# Substitutions in an antibody Fv directed at a Bacillota oxidoreductase

The target was an oxidoreductase of the aldo/keto reductase family from Bacillota, and the sequence used may represent one domain of it. The site comprised a charge-rich helical surface and its adjoining loops.

Target sequence: MMKMVKLNNGVEMPILGFGVFQVTDLAVAQRAVLDAIKSGYRLIDTAQAYGNEEAVGRAIKQSGIDRKELFITTKLWLTDTGYDATKKAFQASLKRLQLDYIDLYLIHQPWGDVHGSWRAMEDLYREGKIRAIGFGSNRP

Starting Fv: VH: QVQLVQSGAEVKKPGASVKVSCKASGYTFTSHAIHWVRQAPGQGLEWMGYIVPRFGEAKYNEKFKGKATMTSDTSASTAYMELSSLRSDDTAVYYCAREPSSSEPGFAYWGQGTTVTVSS VL: DIVMTQSPSTLSASVGDRVTITCKASQSVSNRLAWYQQKPGKAPKLLISDATKLQSGVPSRFSGSGSGTEFTLTISSLQPDDFATYFCQQYESLPWTFGQGTKLEIK

The predicted pose of the binder on its target:
């Protein structure tokens, strides 16, 4: 049984999360995420900029857990802000993660064309590709 | 072919409720929002809100909060809008509509409309 | 809410005429504006999105222009099929809003 917190838009997020910041070896990252899921973690926090989304995706698939039980967070890097760039970067993240949708998609740092990025994310929300949108910080 | 087929016309008395359905076909139902738009007799169009079927979550025009409830049934590929506490000024044609994609906004696909008449 | 104001409310014209319908937003909507055509008893038909992008299957005599707060729908040579009511709609900011409509009538 997982305790949850409610986001601004009413979406529920698990309190217990596992972050993969600075885990750059993909085999190590994959094993760490898989072990976290087996230990009861249901929120996995990654980012485009961490370079390990593929490893997270493999671990999710290897775990065999129902996708609906997981809360997957990733983040848009500042080099890809703006409407078109955000849509392209999101599709690449989704492909690396091997997912049909992301639970929480964050603007990693609030630089560049953040307004365009937010509009793109709202459009992706209406498509059912992103469940919740937000801003991240400089920390993992 | 994308199709949105709505339930038939309804005649209701004030104070009743009505639930309009919009059955979708020709696409992956969970990949697109379904919007609701009303048109009172001889009047313009009014956007009411949308439902995101993958998550079962709706966004409402504030004017219709408490009046309209939008839901969906993914197993039936059907969106619903329920109007409560009907009044004579709720008389209108209600449409469901869909955008082509997130990159191509605008309502390219419409249901045929459902006429709801509220009279004593 | 962003108010969309169309002018004129009614327009009488003849087959072959060039007609122009305007839509004014109470604040900038960038290019996020659509135009619809509606005939009696029918659902609206999307003509133009993003202010200027002609939809597939819509005749080239229809065009859109403008950005920010002022937008124009032009029909370069009116055909019998074009007598209808036209609506603009912004999708920049929730709630999304429509103009009040312009009825195009045969003279």
């Amino acid at each position: 049984m997982m305790k949850m917190v409610k986001l601004n838009n009413g979406v529920e997020m698990p309190i217990l999360g596992f972050g993969v910041f600075q885990v750059t070896d993909l085999a190590v990252a994959q094993r760490a995420v898989l072990d976290a899921i087996k230990s009861g973690y249901r929120l996995i926090d990654t980012a485009q900029a961490y370079g390990n989304e593929e490893a997270v995706g493999r671990a999710i698939k290897q775990s065999g857990i129902d996708r609906k039980e997981l809360f997957i967070t990733t983040k848009l890097w500042l080099t890809d802000t703006g409407y078109d760039a955000t849509k392209k970067a999101f599709q690449a993240s989704l492909k690396r993660l091997q997912l049909d949708y992301i639970d929480l998609y964050l603007i990693h740092q609030p630089w560049g064309d953040v307004h365009g990025s937010w509009r793109a994310m709202e459009d992706l929300y209406r498509e059912g590709k992103i469940r919740a949108i937000g801003f991240g910080s400089n920390r993992p | 072919q994308v199709q949105l087929v709505q339930s038939g016309a309804e005649v209701k008395k004030p104070g009743a409720s009505v639930k309009v359905s919009c059955k979708a076909s020709g696409y992956t139902f969970t990949s697109h929002a379904i919007h609701w738009v009303r048109q009172a007799p001889g009047q313009g169009l009014e956007w009411m809100g949308y439902i995101v079927p993958r998550f079962g979550e709706a966004k409402y025009n504030e004017k219709f909060k408490g009046k309209a409830t939008m839901t969906s049934d993914t197993s039936a590929s059907t969106a619903y809008m329920e109007l409560s506490s009907l009044r004579s000024d709720d008389t209108a044609v209600y449409y469901c509509a869909r955008e082509p994609s997130s990159s191509e906004p605008g309502f390219a696909y419409w249901g045929q409309g459902t006429t709801v008449t509220v009279s004593s | 809410d962003i108010v969309m104001t169309q002018s004129p409310s009614t327009l009488s014209a003849s087959v072959g005429d060039r007609v122009t319908i305007t839509c004014k937003a109470s604040q900038s909507v960038s290019n996020r504006l659509a135009w619809y055509q509606q005939k009696p008893g029918k659902a609206p038909k999307l003509l133009i999105s993003d202010a200027t992008k002609l939809q597939s299957g819509v005749p080239s005599r229809f065009s859109g222009s403008g950005s920010g707060t002022e937008f124009t729908l032009t029909i370069s040579s009116l055909q019998p099929d074009d007598f209808a009511t036209y609506f603009c709609q912004q999708y920049e900011s929730l709630p999304w809003t429509f103009g009040q409509g312009t009825k195009l009538e045969i003279k």

Residues are numbered sequentially along each chain shown. The prefixes H: and L: mark the binder's heavy and light chains, and target residues have none. All structures were modelled, and every effect on binding came from a computed interface score rather than an experiment.

In the starting model, H:A33, H:Y50 and L:W96 surrounded R126, which formed a salt bridge with H:E99. CDR-H2 covered Y125, Y101 and the loop from G128 to R131, while L:R32 paired with D123.

## CDR-H3 and its neighbours at the charged helix

The first candidate carried H:H32F/H:P105K. The histidine had only grazed R126 and E127, and the proline had no stable target contact. Predicted affinity increased, and this became the working design, the base for further substitutions.

H:K105 lay against D123 and formed a salt bridge with E127, while H:F32 stayed peripheral. Elsewhere, L:E92 gained a salt bridge with R119, and H:S102 lost its hold on the target. Placing a cation beside the helix's acidic residues probably outweighed its proximity to K87, although neither substitution was tested alone.

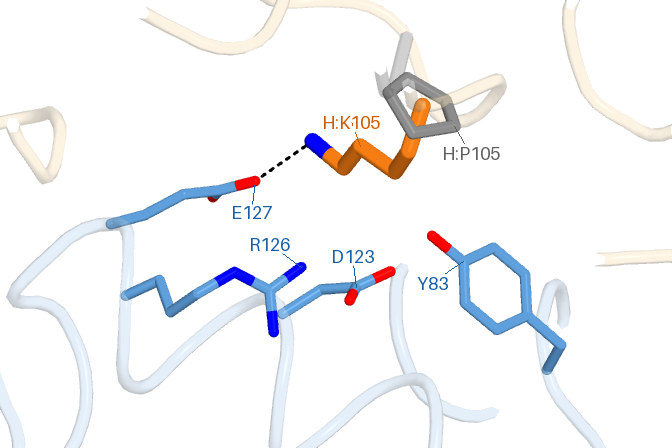
H:P105K beside Y83, D123, R126 and E127, with the old side chain in gray, the new one in orange and target residues in blue. Throughout, dashed lines are the polar contacts of just the one model drawn; the text counts only contacts that most of the models share.

H:S102T/L:E92D altered a serine now without steady contact and the glutamate paired with R119. The predicted effect was neutral, and the working design was kept. The threonine made no steady contact either, and the shorter aspartate scarcely reached R119, suggesting that this salt bridge contributed little in that setting.

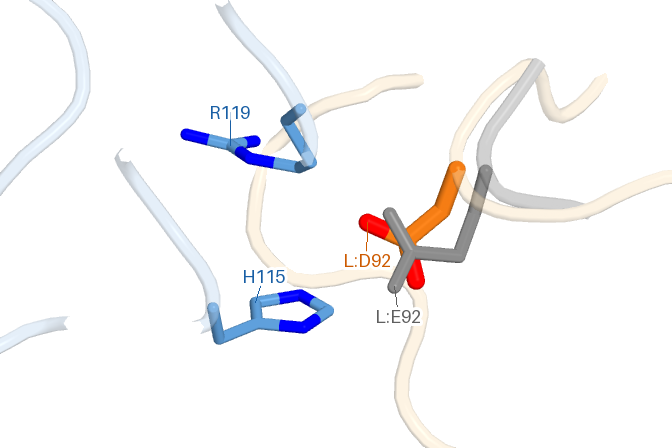
L:E92D shown with H115 and R119.

H:F32H/H:F107L/L:K53R restored the histidine at the fringe of R126 and E127 and changed two residues that did not engage the target. The candidate was equivalent by the score and was not adopted. H:H32 remained marginal, and neither H:L107 nor L:R53 found a partner. Tolerance of the reversion pointed to H:K105 as the likelier source of the earlier gain.

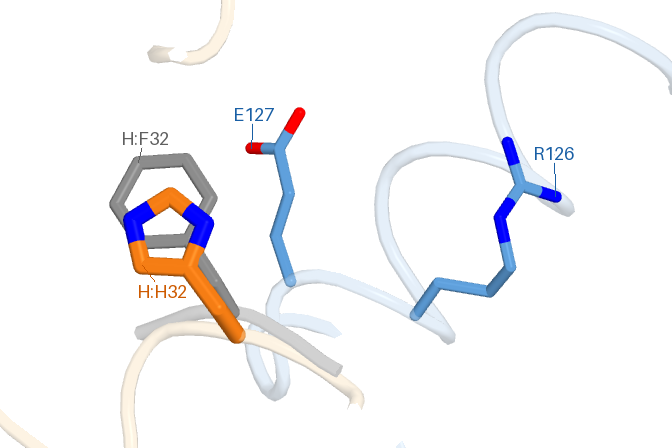
H:F32H next to R126 and E127.

H:A108G/L:E92D removed a methyl group with no steady target contact and again shortened the partner of R119. Predicted affinity was essentially unchanged, so the working design stood. This time L:D92 kept the salt bridge, and the H:S102 backbone gained a hydrogen bond to K87, while H:G108 stayed out of contact. Either acid could apparently pair with R119.

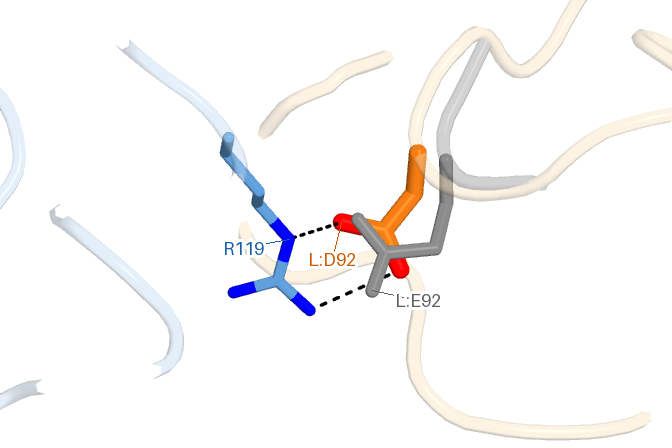
L:E92D alongside R119.

## CDR-H2 and the light-chain rim

H:F32Y/H:V52F added a hydroxyl near R126 and E127 and enlarged the valine resting on Y125. The predicted effect was strongly negative, and the pair was discarded. No reliable binding arrangement emerged, so new contacts could not be assigned. A phenyl ring may have been too bulky beside Y125, though the tyrosine could also have contributed.

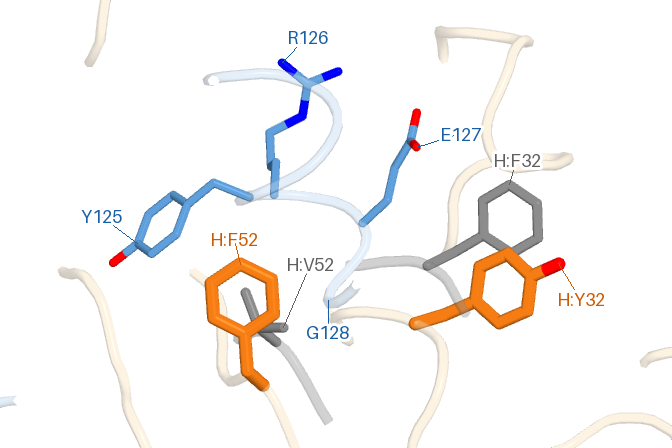
H:V52F and H:F32Y with Y125, R126, E127 and G128.

The next candidate was H:E57Q/H:S102T/L:S30Y. H:E57 had hydrogen-bonded to Y125 and formed a salt bridge with R131, H:S102 had no steady partner, and L:S30 had brushed R119. It outperformed the working design in silico and replaced it.

H:Q57 kept the hydrogen bond to Y125, packed against that residue, and exchanged the salt bridge for a hydrogen bond to the R131 backbone. L:Y30 settled against H115, while H:T102 made no stable contact. The added packing plausibly explained the gain, even though H:R54 drew away from Y101 and H:F55 from I130.

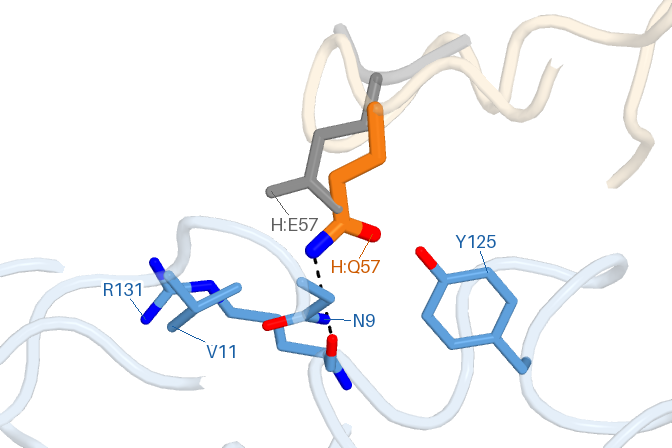
H:E57Q among N9, V11, Y125 and R131.

In H:F107L/H:A108G/L:E92D/L:S93D, the only replaced residue with a steady contact was L:E92, by then hydrogen-bonded to H115. The candidate was superior by the score, and all four substitutions were carried forward.

L:D92 retained that bond and engaged R119 through both a salt bridge and its own backbone, with L:D93 just within reach of the arginine. The two new heavy-chain residues stayed off the target, but H:R54 regained Y101 and added a salt bridge to D100 and a hydrogen bond to its backbone. Better charge pairing at both edges may have helped. Three of these substitutions had appeared in neutral candidates, so the benefit presumably depended on L:S93D, the combination or the altered background.

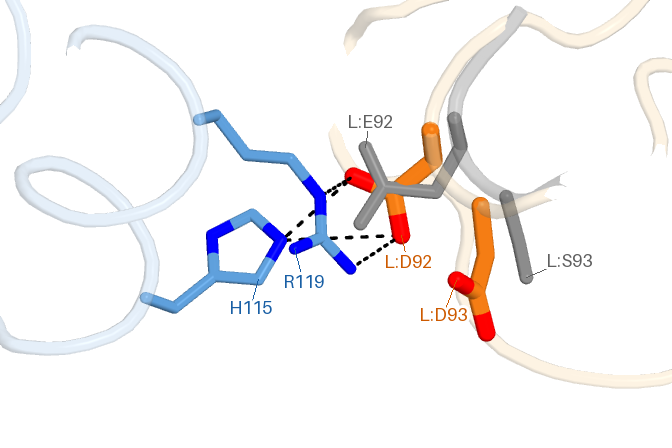
L:E92D and L:S93D near H115 and R119.

## The aromatic patch and flanking salt bridges

H:Y50N/H:F55E/L:R32Y replaced the tyrosine lying on Y125 and R126, the phenylalanine against Y101, G128 and R131, and the arginine that touched R119 and paired with D123. Predicted affinity decreased sharply, and the candidate was dropped. The Fv could not be placed with confidence, possibly because two aromatic surfaces and a salt bridge had been removed together.

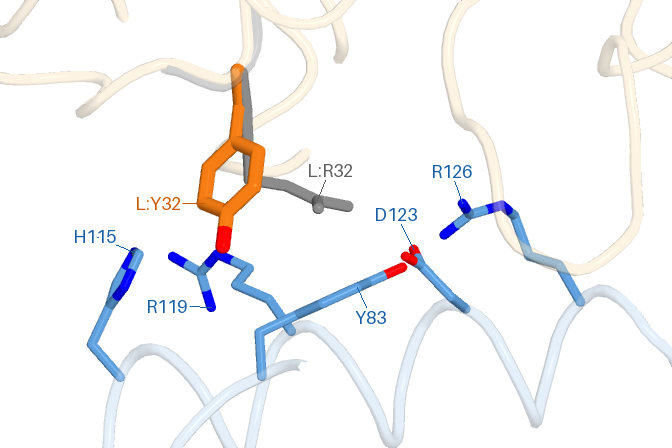
L:R32Y laid onto the earlier design's pose, with Y83, H115, R119, D123 and R126.

H:Q57E/H:T102S/H:K105P returned three positions to their starting residues. The glutamine had engaged Y125 and R131, the threonine had come to contact K87 and E127, and the lysine had spanned D123 and E127. This candidate was inferior by the score and was set aside.

H:E57 recovered its salt bridge with R131, but H:S102 and H:P105 made only glancing contacts, and H:R54 lost D100. Losing the lysine's bridge to E127 was a likely part of the cost.

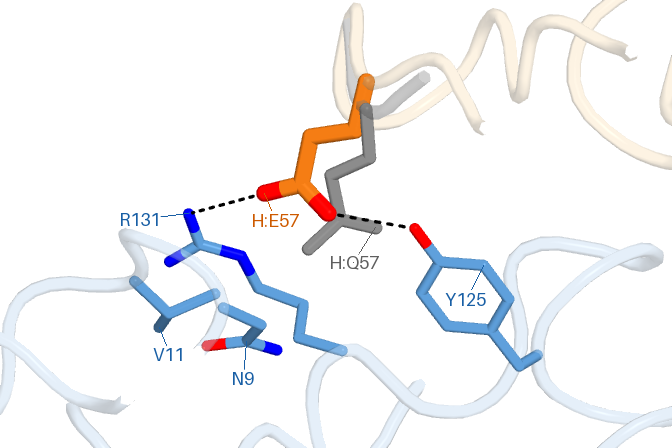
H:Q57E with N9, V11, Y125 and R131.

H:R54K/H:F55M/H:E99F/L:D92N ranged across the site. H:R54 had contacted D100, Y101 and G128 next to the ring of H:F55, while H:E99 and L:D92 had paired with R126 and R119, respectively. The candidate underperformed severely in silico and was rejected. Its pose was too uncertain to interpret, but removing the acidic partners of two target arginines was a plausible cause.

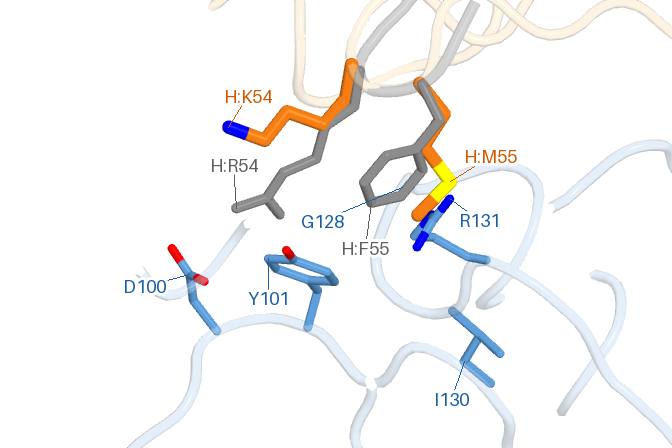
H:F55M and H:R54K superimposed on the earlier design's pose, with D100, Y101, G128, I130 and R131.

H:Q57D/H:K105D put aspartates in place of the glutamine at Y125 and R131 and the lysine at D123 and E127. The predicted effect was large and negative, leaving the working design in place. H:D57 hardly reached its former partners, and H:R54 lost D100 and Y101. H:D105 formed a salt bridge with R126 but sat close to the negative D123, as did H:E99. Crowded acidic groups and the shorter reach of H:D57 probably outweighed the new ion pair.

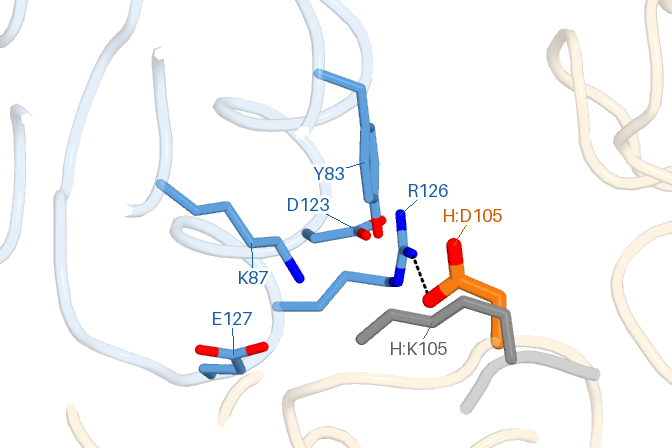
H:K105D amid Y83, K87, D123, R126 and E127.

H:F32L/H:F55E exchanged two phenylalanines, one at the margin of R126 and E127 and the other packed against Y101, G128 and R131. The candidate was far inferior by the score and was not retained. No dependable complex was obtained. Because H:32 had tolerated histidine, the likelier cause was a carboxylate replacing the well-packed ring at H:55.

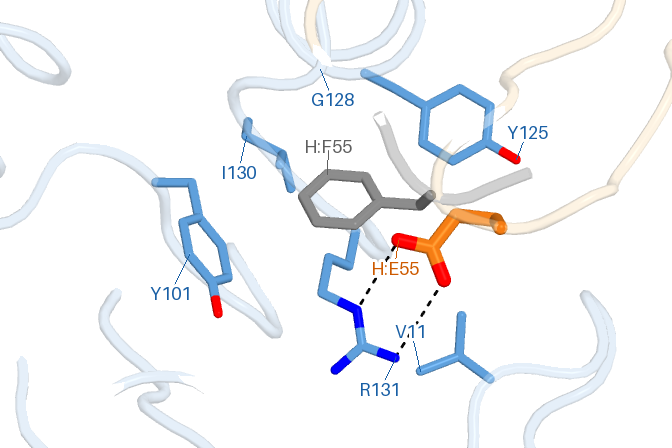
H:F55E shown with V11, Y101, Y125, G128, I130 and R131.

H:V52I/H:F55M/L:R32M/L:D92Y changed the valine on Y125 and R126, the ring beside Y101, and the light-chain partners of D123 and R119. Predicted affinity decreased greatly, and none of the substitutions was kept. The model gave no trustworthy pose. Both heavy-chain replacements remained hydrophobic, so altered shape or the loss of the light-chain charges may have been responsible.

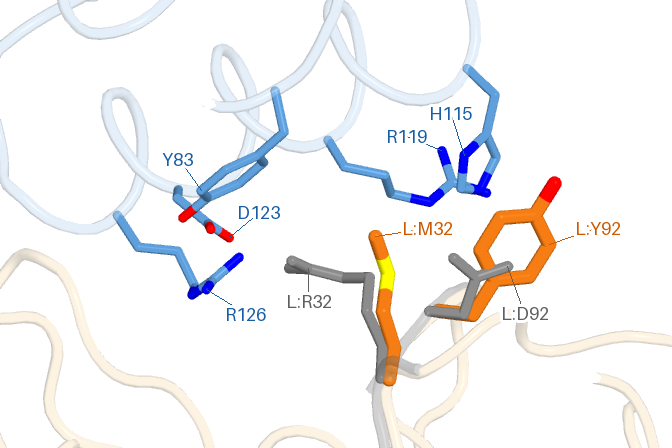
L:R32M and L:D92Y placed on the earlier design's pose, with Y83, H115, R119, D123 and R126.

## The surroundings of R126

H:V52W/H:E99H/L:R32E replaced the valine against Y125 and R126, the glutamate paired with R126, and the arginine paired with D123. It underperformed by a wide margin in silico and was discarded. The binding geometry was unresolved. An oversized indole, a lost counter-charge for R126 and an acid facing D123 were each possible liabilities.

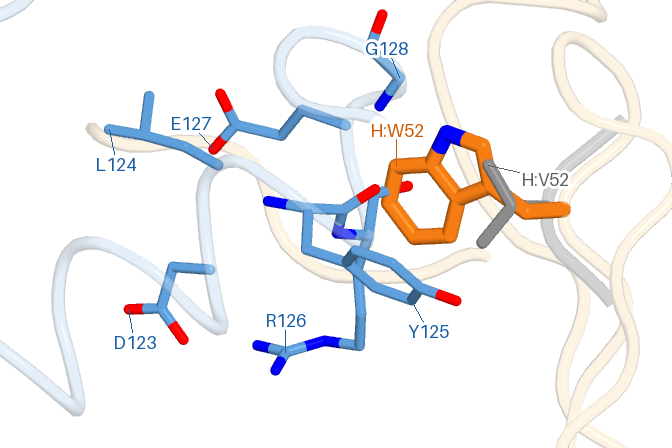
H:V52W overlaid on the earlier design's pose, with target residues D123 through G128.

H:Y50G/H:T102S/L:R32G trimmed the tyrosine on Y125 and R126, the threonine at K87 and E127, and the arginine at R119 and D123. The predicted effect was markedly negative, and the working design was unchanged. No convincing pose was found. The glycines probably removed too much contact surface and may also have made the binding site more flexible.

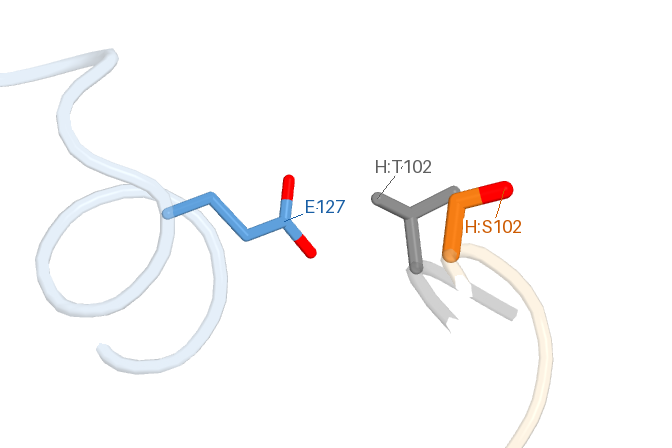
H:T102S mapped onto the earlier design's pose beside E127.

H:H35Q/H:F55Y/H:E99D altered a histidine that skimmed R126, the phenylalanine against Y101, G128 and R131, and the glutamate bridged to R126. Predicted affinity decreased steeply, and the candidate was not adopted.

H:Q35 remained marginal and H:D99 preserved the salt bridge. H:Y55 hydrogen-bonded to the G128 backbone but no longer rested on Y101, and H:R54 lost both D100 and Y101. A shift of CDR-H2 away from that loop may have contributed, although the contacts did not clearly account for so large a penalty.

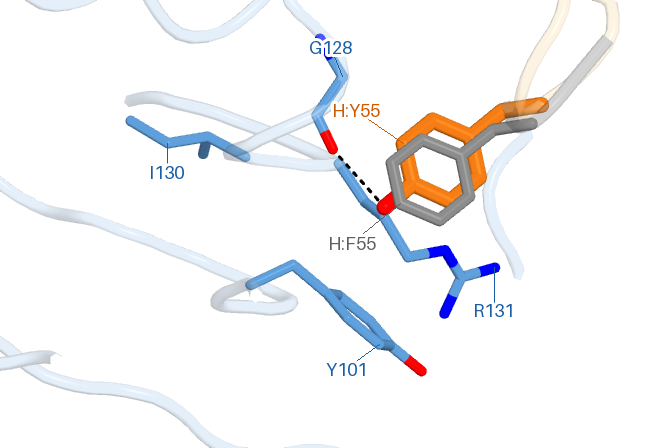
H:F55Y next to Y101, G128, I130 and R131.

H:E99Q/H:T102K/L:Y30L changed the acidic partner of R126, the threonine at K87 and E127, and the tyrosine on H115. It was greatly inferior by the score and was rejected. H:Q99 lacked the salt bridge, H:K102 touched E127 but approached the positive K129, and L:L30 made only slight contact with H115. Together these changes probably outweighed a new salt bridge between H:K105 and D123.

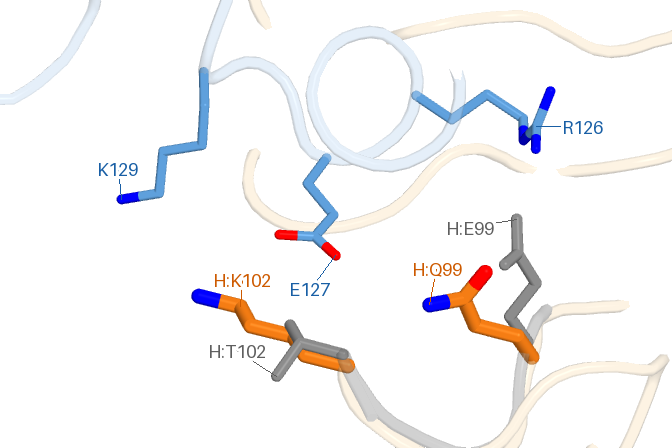
H:T102K and H:E99Q with R126, E127 and K129.

## The interface as a whole

The best design was the seventh candidate, which combined H:H32F/H:E57Q/H:S102T/H:P105K/H:F107L/H:A108G with L:S30Y/L:E92D/L:S93D. It far outperformed the starting Fv in silico, and its interface was predicted with confidence.

Final Fv: VH: QVQLVQSGAEVKKPGASVKVSCKASGYTFTSFAIHWVRQAPGQGLEWMGYIVPRFGQAKYNEKFKGKATMTSDTSASTAYMELSSLRSDDTAVYYCAREPSTSEKGLGYWGQGTTVTVSS VL: DIVMTQSPSTLSASVGDRVTITCKASQSVYNRLAWYQQKPGKAPKLLISDATKLQSGVPSRFSGSGSGTEFTLTISSLQPDDFATYFCQQYDDLPWTFGQGTKLEIK

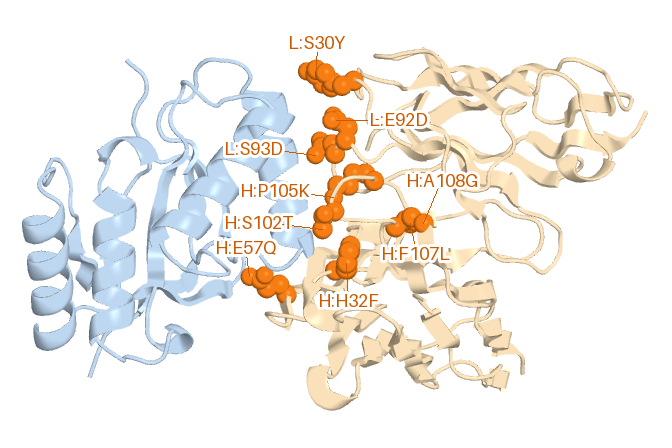
The whole final complex, with the target in pale blue, the binder in pale orange and side chains that differ from the start as orange spheres.

The predictions favored a binder that enclosed Y125 and R126 and matched the charges around them. At the centre, this meant tyrosine at H:50, a compact valine at H:52 and glutamate at H:99, supported by the unvaried H:A33 and L:W96. Toward the target's loops, they favored arginine at H:54 for D100, phenylalanine at H:55 for Y101, and glutamine at H:57, long enough to reach Y125 and the R131 backbone. Along the helix, the preferred pattern was a cation at both H:105 and L:32 for the acidic D123 and E127 patch, an acid at L:92 for R119, and an aromatic ring at L:30 for H115.

The lowest predicted affinities came from candidates that enlarged H:52, stripped the ring from H:50, replaced H:F55 or H:E99 even conservatively, removed L:R32, or put aspartates at H:57 and H:105. By contrast, H:32, H:107, H:108 and L:53 accepted modest changes. Because every candidate combined substitutions, these preferences are better supported as a pattern than as the effect of any single residue.